Client: The target is a NIPSNAP domain-containing protein from Paenibacillus larvae: MYKVFIEYKILEEFCEHYMDFMKIQTEKHGITWMEGTDQPLLFVELWDNVSLEEFETMKKERKAPSHPEWGKLEGWVKGGLSKLHIWHFKVL

My starting nanobody is: QVQLVESGGALVQPGGSLRLSCAASGFTSKIAYIRWYRQAPGKEREWVAGMVVVDGRKSYEDSVKGRFTISRDDARNTVYLQMNSLKPEDTAVYYCNVLTRKDYWGQGTQVTVSS

In silico complex, binder last:
């Protein structure tokens, strides 16, 4: 079983914009969406059952300002999509 | 009422230049991201360029890098797309897009590159 872990910080002035967007995305994709308890505005996404091939596609899409939905994060993430961190993990 | 009005589209020869303008008014929420899109007949709308407002970072679609420049005049609340070295494949309707909590779109301006 494989999971994807995605981590980034959101600019405070756009937190409401980001949260409105993510409420839709989490329901649509079944994302486990979390905020740091000791690090406000640090957000984590956990995605289930993502193959390595699906991950490589996902990584490209999540880093692309051109993506019609996820590209919006370029404006909300502190430092832009280059500061969005994404990893693929095997569950032991 | 939010309004985005594009202007500056024209017929130009290959190798020519144009500057598109997008006048923005009526925004009450902070603008996060400003983009230009284009749509050729029978094609899907495609992203061309973007500028992140908070830090001024700019990004471009590969086929326009080095030829197009996105910019903003805060005093005039206007966004620009400078297009140099125009090619026939740049022919399209160009749309301004502003992201706040949602996307706002202009009506578009026609650019035609033909001899």
């Amino acid at each position: 079983m494989y999971k994807v872990f995605i981590e980034y910080k959101i600019l405070e002035e756009f937190c409401e914009h980001y949260m409105d967007f993510m409420k839709i995305q989490t329901e649509k994709h079944g994302i486990t969406w979390m905020e740091g308890t000791d690090q406000p505005l640090l957000f984590v996404e956990l995605w289930d059952n993502v193959s390595l091939e699906e991950f490589e596609t996902m990584k490209k899409e999540r880093k692309a300002p051109s993506h019609p939905e996820w590209g919006k994060l370029e404006g909300w993430v502190k430092g832009g999509l280059s500061k969005l961190h994404i990893w693929h993990f095997k569950v032991l | 009422q939010v309004q985005l009005v594009e202007s500056g589209g024209a017929l130009v020869q290959p190798g020519g230049s144009l500057r598109l303008s997008c006048a923005a008014s009526g925004f009450t929420s902070k603008i996060a991201y400003i983009r230009w899109y284009r749509q050729a007949p029978g094609k899907e709308r495609e992203w061309v360029a973007g500028m992140v407002v908070v830090d001024g970072r700019k990004s471009y679609e590969d086929s326009v890098k080095g030829r197009f420049t996105i910019s903003r005049d805060d005093a005039r609340n206007t966004v620009y797309l400078q297009m140099n070295s125009l090619k026939p494949e740049d022919t399209a309707v160009y749309y301004c897009n502003v992201l706040t909590r949602k996307d706002y779109w202009g009506q578009g301006t026609q650019v035609t590159v033909s001899s």

Where do they meet?

Consultant: The site spans target helix residues E16, H17, D20, G71, K72 and E74 to W76, plus loop residues including L11, E13, F14, P65, S66 and G79. Numbering is sequential along each chain, not an antibody scheme. All structures and binding effects here are computed rather than measured, and may be mistaken. Each trial mutates the best design so far and is compared with it.

Client: How do you rate the binder mutation R101V, in CDR3?

Consultant: Very harmful, most likely. R101 lies against target E16 and H17, forming a salt bridge with E16. Valine lacks the charge and reach for that, which may explain why no reliable complex emerges.

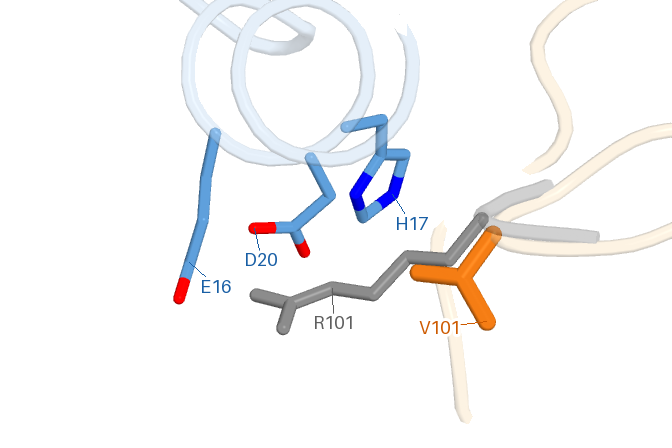
R101V near target E16, H17 and D20, with the old side chain gray, the new orange and target residues blue. Dashes in these pictures mark polar contacts in a single prediction; the description keeps to bonds found in a majority of the models.

Client: Do V54R and S59P, in CDR2, weaken or strengthen binding?

Consultant: They weaken it greatly, by prediction. V54 rests on target L11, and S59 grazes P65. Afterward the binder has no dependable placement. A charge beside leucine or proline's rigid backbone could be responsible.

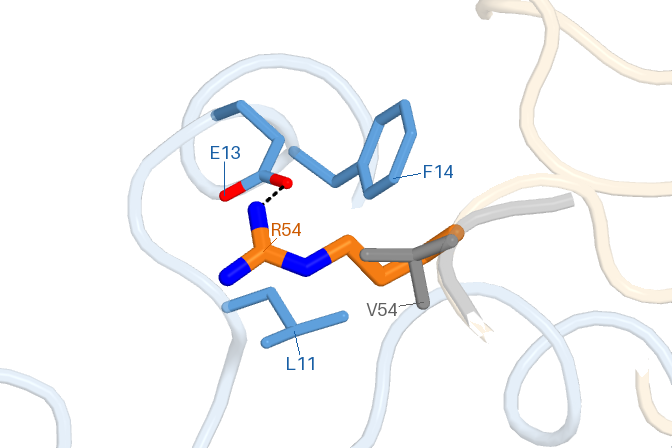
V54R near target L11, E13 and F14.

Client: Does D103E, in CDR3, weaken the interaction?

Consultant: No, the predicted interaction is essentially unaffected. The salt bridge to target K72 fades to a slight touch, while binder R57 gains contacts with G79 and the E74 backbone, perhaps compensating. We keep D103.

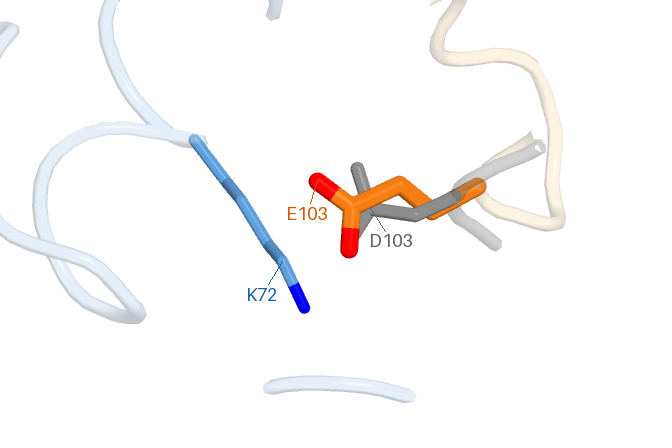
D103E near target K72.

Client: How would you rate Y33Q, in CDR1?

Consultant: Highly beneficial, most likely. Tyrosine lies against target E74 and G75. Glutamine does too, but adds hydrogen bonds to the backbone of G71 and K72. Its slim amide seems to suit that exposed backbone, outweighing lost contacts with L11 and W76. This becomes the best design so far.

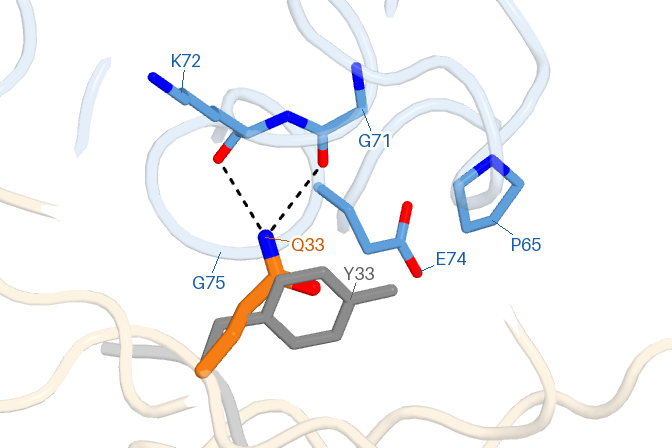
Y33Q near target P65, G71, K72, E74 and G75.

Client: Do V53T and S59N, in CDR2, weaken or strengthen binding?

Consultant: They strengthen predicted binding, and both are carried forward. Position 53 goes from no steady contact to brushing target F14. N59 stays against P65 and adds a hydrogen bond to E74, while binder V54 regains L11. The new bond is a plausible cause, but this trial cannot divide the credit.

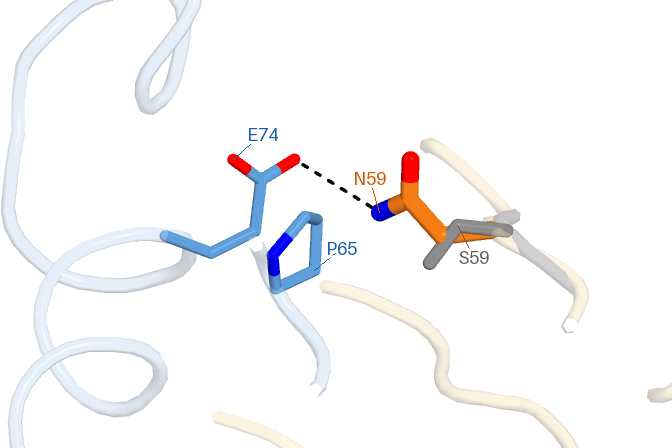
S59N near target P65 and E74.

Client: Do Q33A and D103E together weaken the interaction?

Consultant: Yes, the modelled interaction weakens. Alanine loses glutamine's backbone hydrogen bonds and packing, while E103 keeps the salt bridge to target K72. Since D103E alone was neutral earlier, I suspect Q33A.

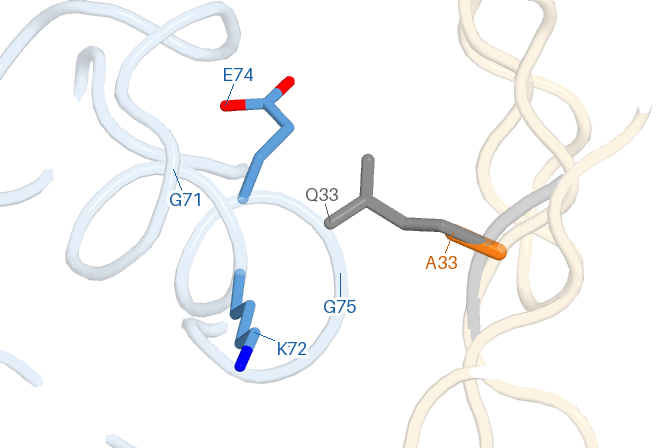
Q33A near target G71, K72, E74 and G75.

Client: What is your rating of R57F, in CDR2?

Consultant: Very harmful, in all likelihood. R57 forms a salt bridge with target E74 and touches G79. Phenylalanine only skims E74, and binder Q33 and N59 also lose their contacts with it. Arginine may anchor this whole polar cluster.

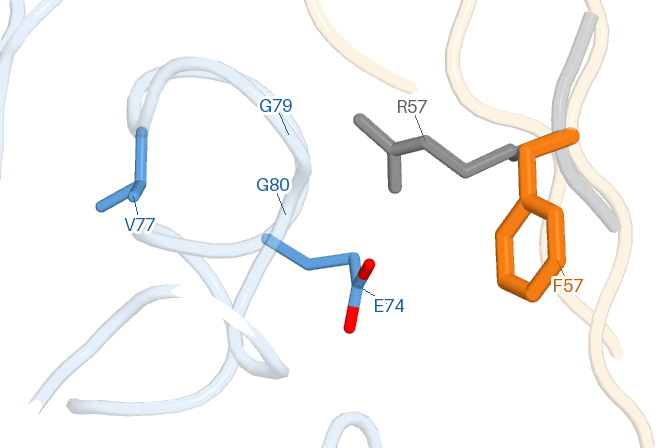
R57F near target E74, V77, G79 and G80.

Client: Does N59T weaken or strengthen binding?

Consultant: It weakens it, as modelled. Threonine still meets target P65 but loses the hydrogen bond to E74, probably because it is too short. That supports a role for asparagine in the earlier gain.

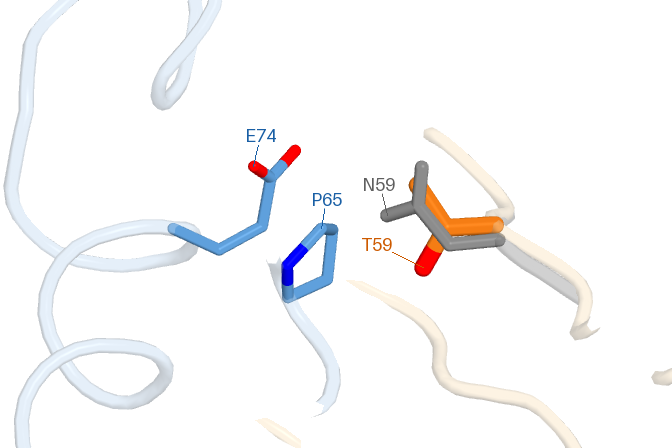
N59T near target P65 and E74.

Client: Does A32Y, in CDR1, weaken the interaction?

Consultant: Yes, it is predicted to weaken it sharply. Alanine sits against target F14, and with tyrosine no convincing complex forms. There is probably no room for a ring.

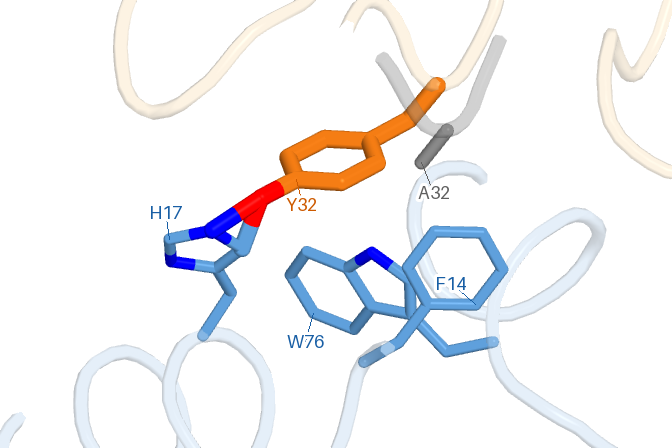
A32Y near target F14, H17 and W76.

Client: How do you rate R101Y?

Consultant: Very harmful, most likely. In the best design so far, R101 forms salt bridges with target E16 and D20. Tyrosine keeps only the packing on H17, suggesting that bulk cannot replace positive charge at this acidic patch.

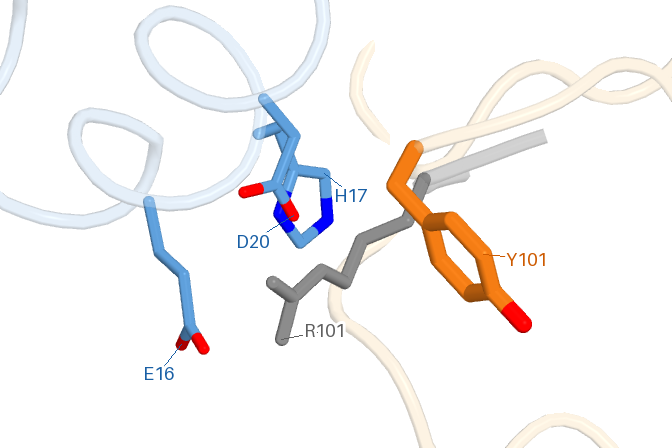
R101Y near target E16, H17 and D20.

Client: Do K30S and R35D, in CDR1, weaken or strengthen binding?

Consultant: They weaken predicted binding severely. K30 lies along target E13 and F14, its backbone hydrogen-bonded to H17, and R35 just reaches K72. The mutant has no trustworthy placement. Either the shortened side chain at 30 or the charge reversal at 35 could be to blame.

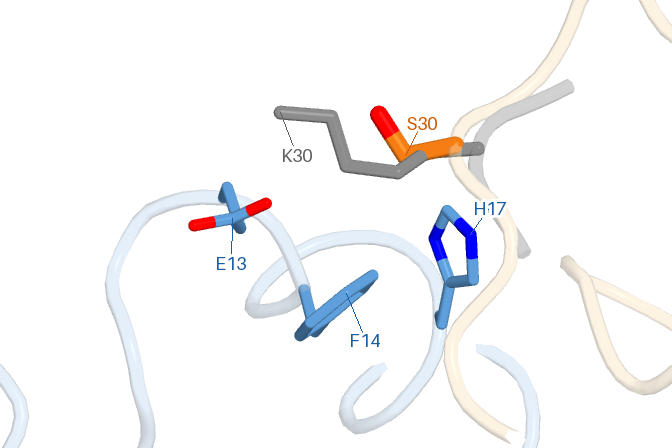
K30S near target E13, F14 and H17.

Client: Do R35L and R101W weaken the interaction?

Consultant: Yes, the computed interaction is far weaker. Leucine gives up a faint contact with target K72. Tryptophan, like tyrosine, keeps H17 but forfeits the salt bridges to E16 and D20. That loss may suffice, though R35L could contribute.

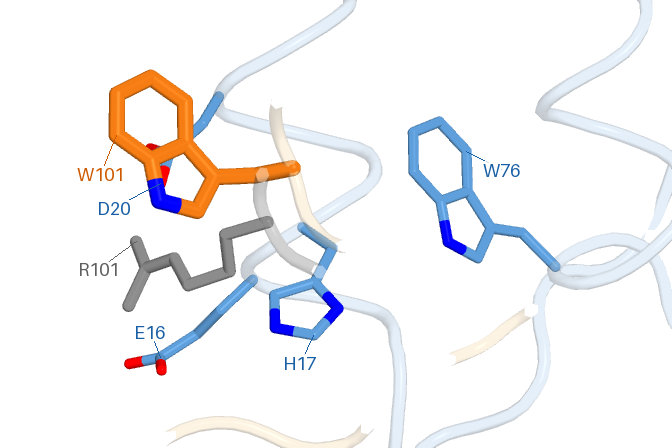
R101W near target E16, H17, D20 and W76.

Client: How would you rate R57Y?

Consultant: Very harmful, I expect. The salt bridge to target E74 and the G79 contact give way to a glancing touch on E74. A hydroxyl on the ring appears to be no substitute for arginine's charge.

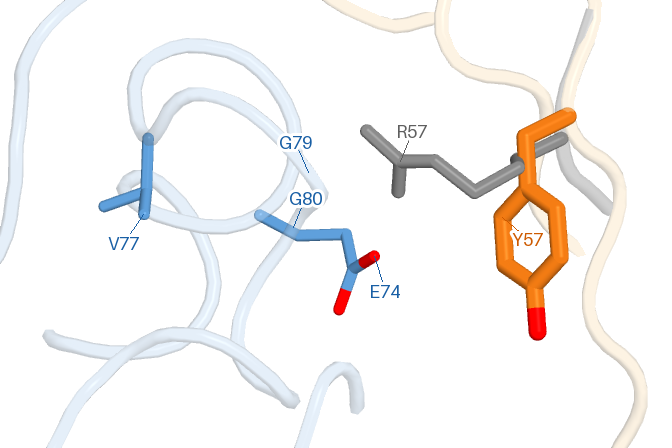
R57Y near target E74, V77, G79 and G80.

Client: Do Q33Y and N59F weaken or strengthen binding?

Consultant: They weaken it greatly, by prediction. Tyrosine hydrogen-bonds to the target backbone at P65 instead of G71 and K72. Phenylalanine lies against P65 and E74 but cannot make asparagine's hydrogen bond. Both amides probably suit this surface better than rings.

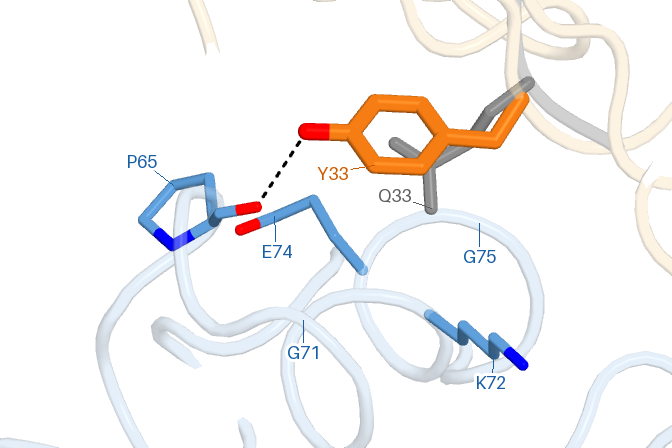
Q33Y near target P65, G71, K72, E74 and G75.

Client: Does A32G weaken the interaction?

Consultant: No, the modelled interaction is about the same. Packing on target F14 dwindles to light contact with F14 and G75, while binder L99 regains W76. Given A32Y, smallness seems to matter more than the methyl group. Alanine stays.

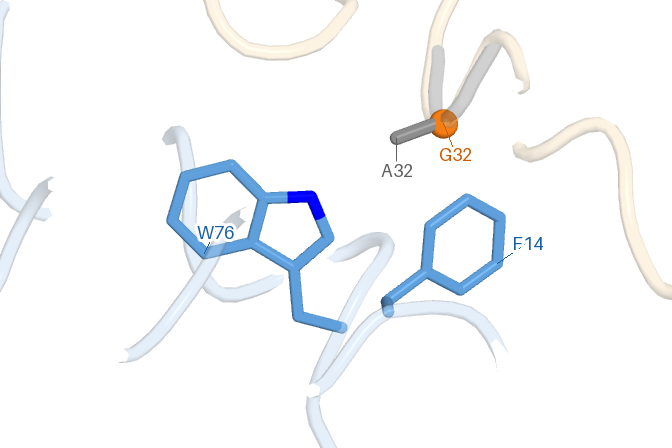
A32G near target F14 and W76.

Client: What is your rating of S29D, in CDR1?

Consultant: Beneficial, most likely. Serine has no steady target contact, whereas aspartate hydrogen-bonds to H17, and binder R101 packs against E16 again. A carboxylate is a good partner for histidine's ring NH, which may explain the gain. This is now the best design so far.

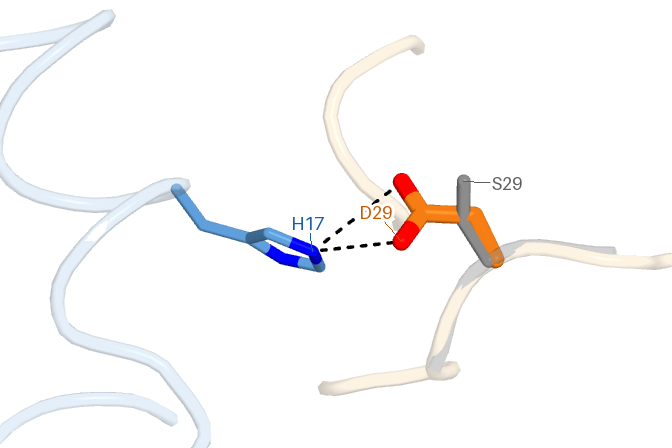
S29D near target H17.

Client: Do R35L and R57D weaken or strengthen binding?

Consultant: They are expected to weaken it greatly. R35's light touch on target K72 and R57's salt bridge to E74 both vanish. Aspartate may also repel E74, although its effect cannot be separated from leucine's.

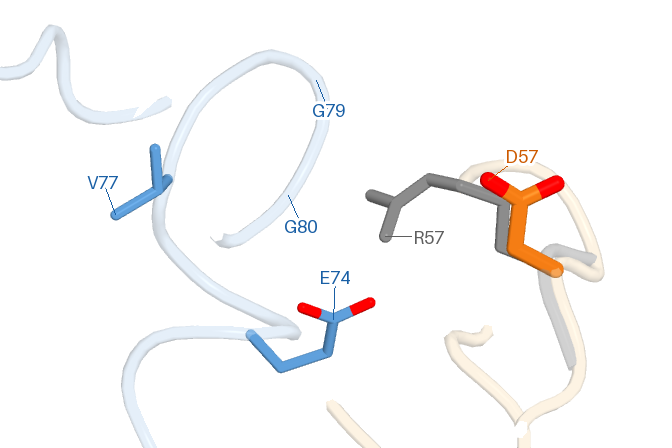
R57D near target E74, V77, G79 and G80.

Client: Does D29I weaken the interaction?

Consultant: Yes, the predicted interaction is much weaker. Isoleucine cannot hydrogen-bond to target H17 and makes no steady contact. Binder I31 takes over E13 and F14 from K30, and A32 leaves F14, so the loop seems to shift as well.

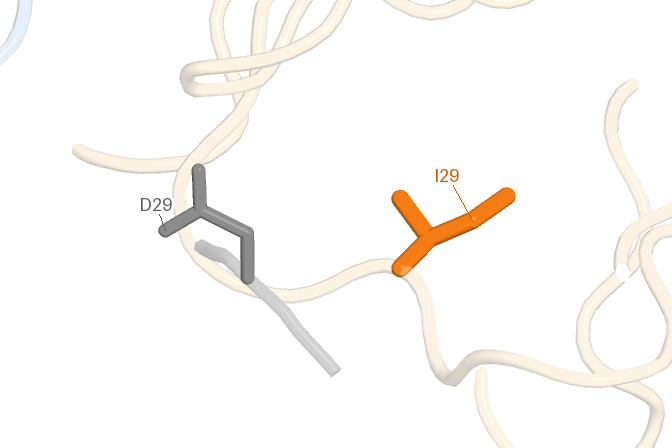
D29I, with the old binder laid onto the new pose and no target residue close enough to draw.

Client: How do you rate V54M with N59F?

Consultant: Harmful, most likely. Methionine trades valine's contact with target L11 for E13 and F14, and phenylalanine again drops the hydrogen bond to E74. Binder D29 also loses H17, and Q33 its packing on E74 and G75. Either larger side chain might be nudging the loops out of place.

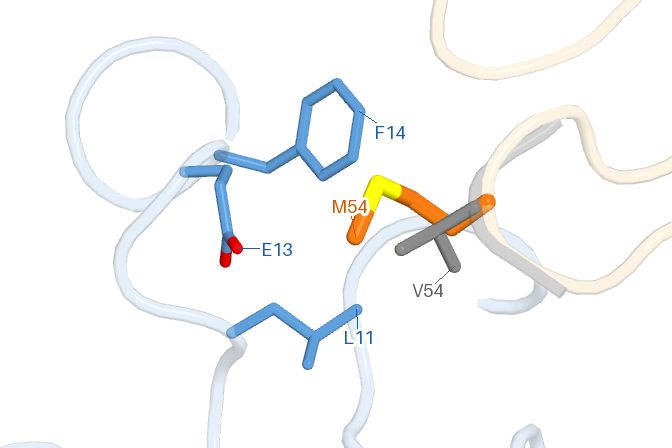
V54M near target L11, E13 and F14.

Client: Which design is best overall?

Consultant: The one carrying S29D, Y33Q, V53T and S59N. It is predicted to bind far better than the start, with a confidently modelled interface: QVQLVESGGALVQPGGSLRLSCAASGFTDKIAQIRWYRQAPGKEREWVAGMVTVDGRKNYEDSVKGRFTISRDDARNTVYLQMNSLKPEDTAVYYCNVLTRKDYWGQGTQVTVSS

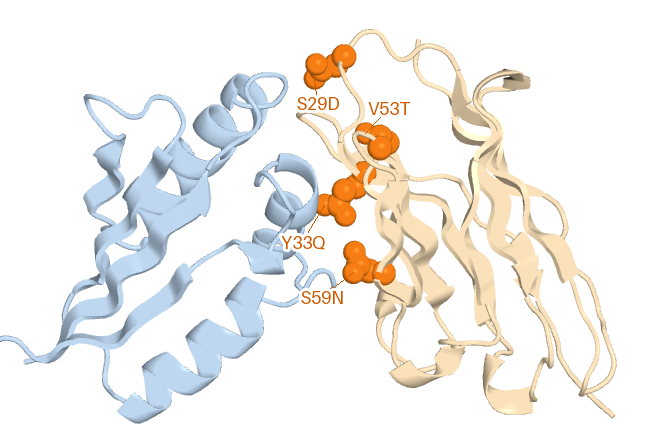
The final complex, target pale blue and binder pale orange, with side chains that differ from the start as orange spheres.

Client: What does this target want from a binder?

Consultant: The predictions favor arginines at binder positions 57 and 101, the first facing target E74 and the second E16 and D20. They favor well-placed polar groups too: glutamine at 33 for the G71 and K72 backbone, asparagine at 59 for E74, and aspartate at 29 for H17. Position 32, beside F14, should stay small, while 103, near K72, tolerates either acid.

Binder K30, W47, V52, V54 and L99 supply the remaining packing, though none was tested alone. The predictions argue against replacing those arginines with uncharged or acidic residues, putting aromatic rings at 32, 33 or 59, or placing a hydrophobic side chain like isoleucine at 29.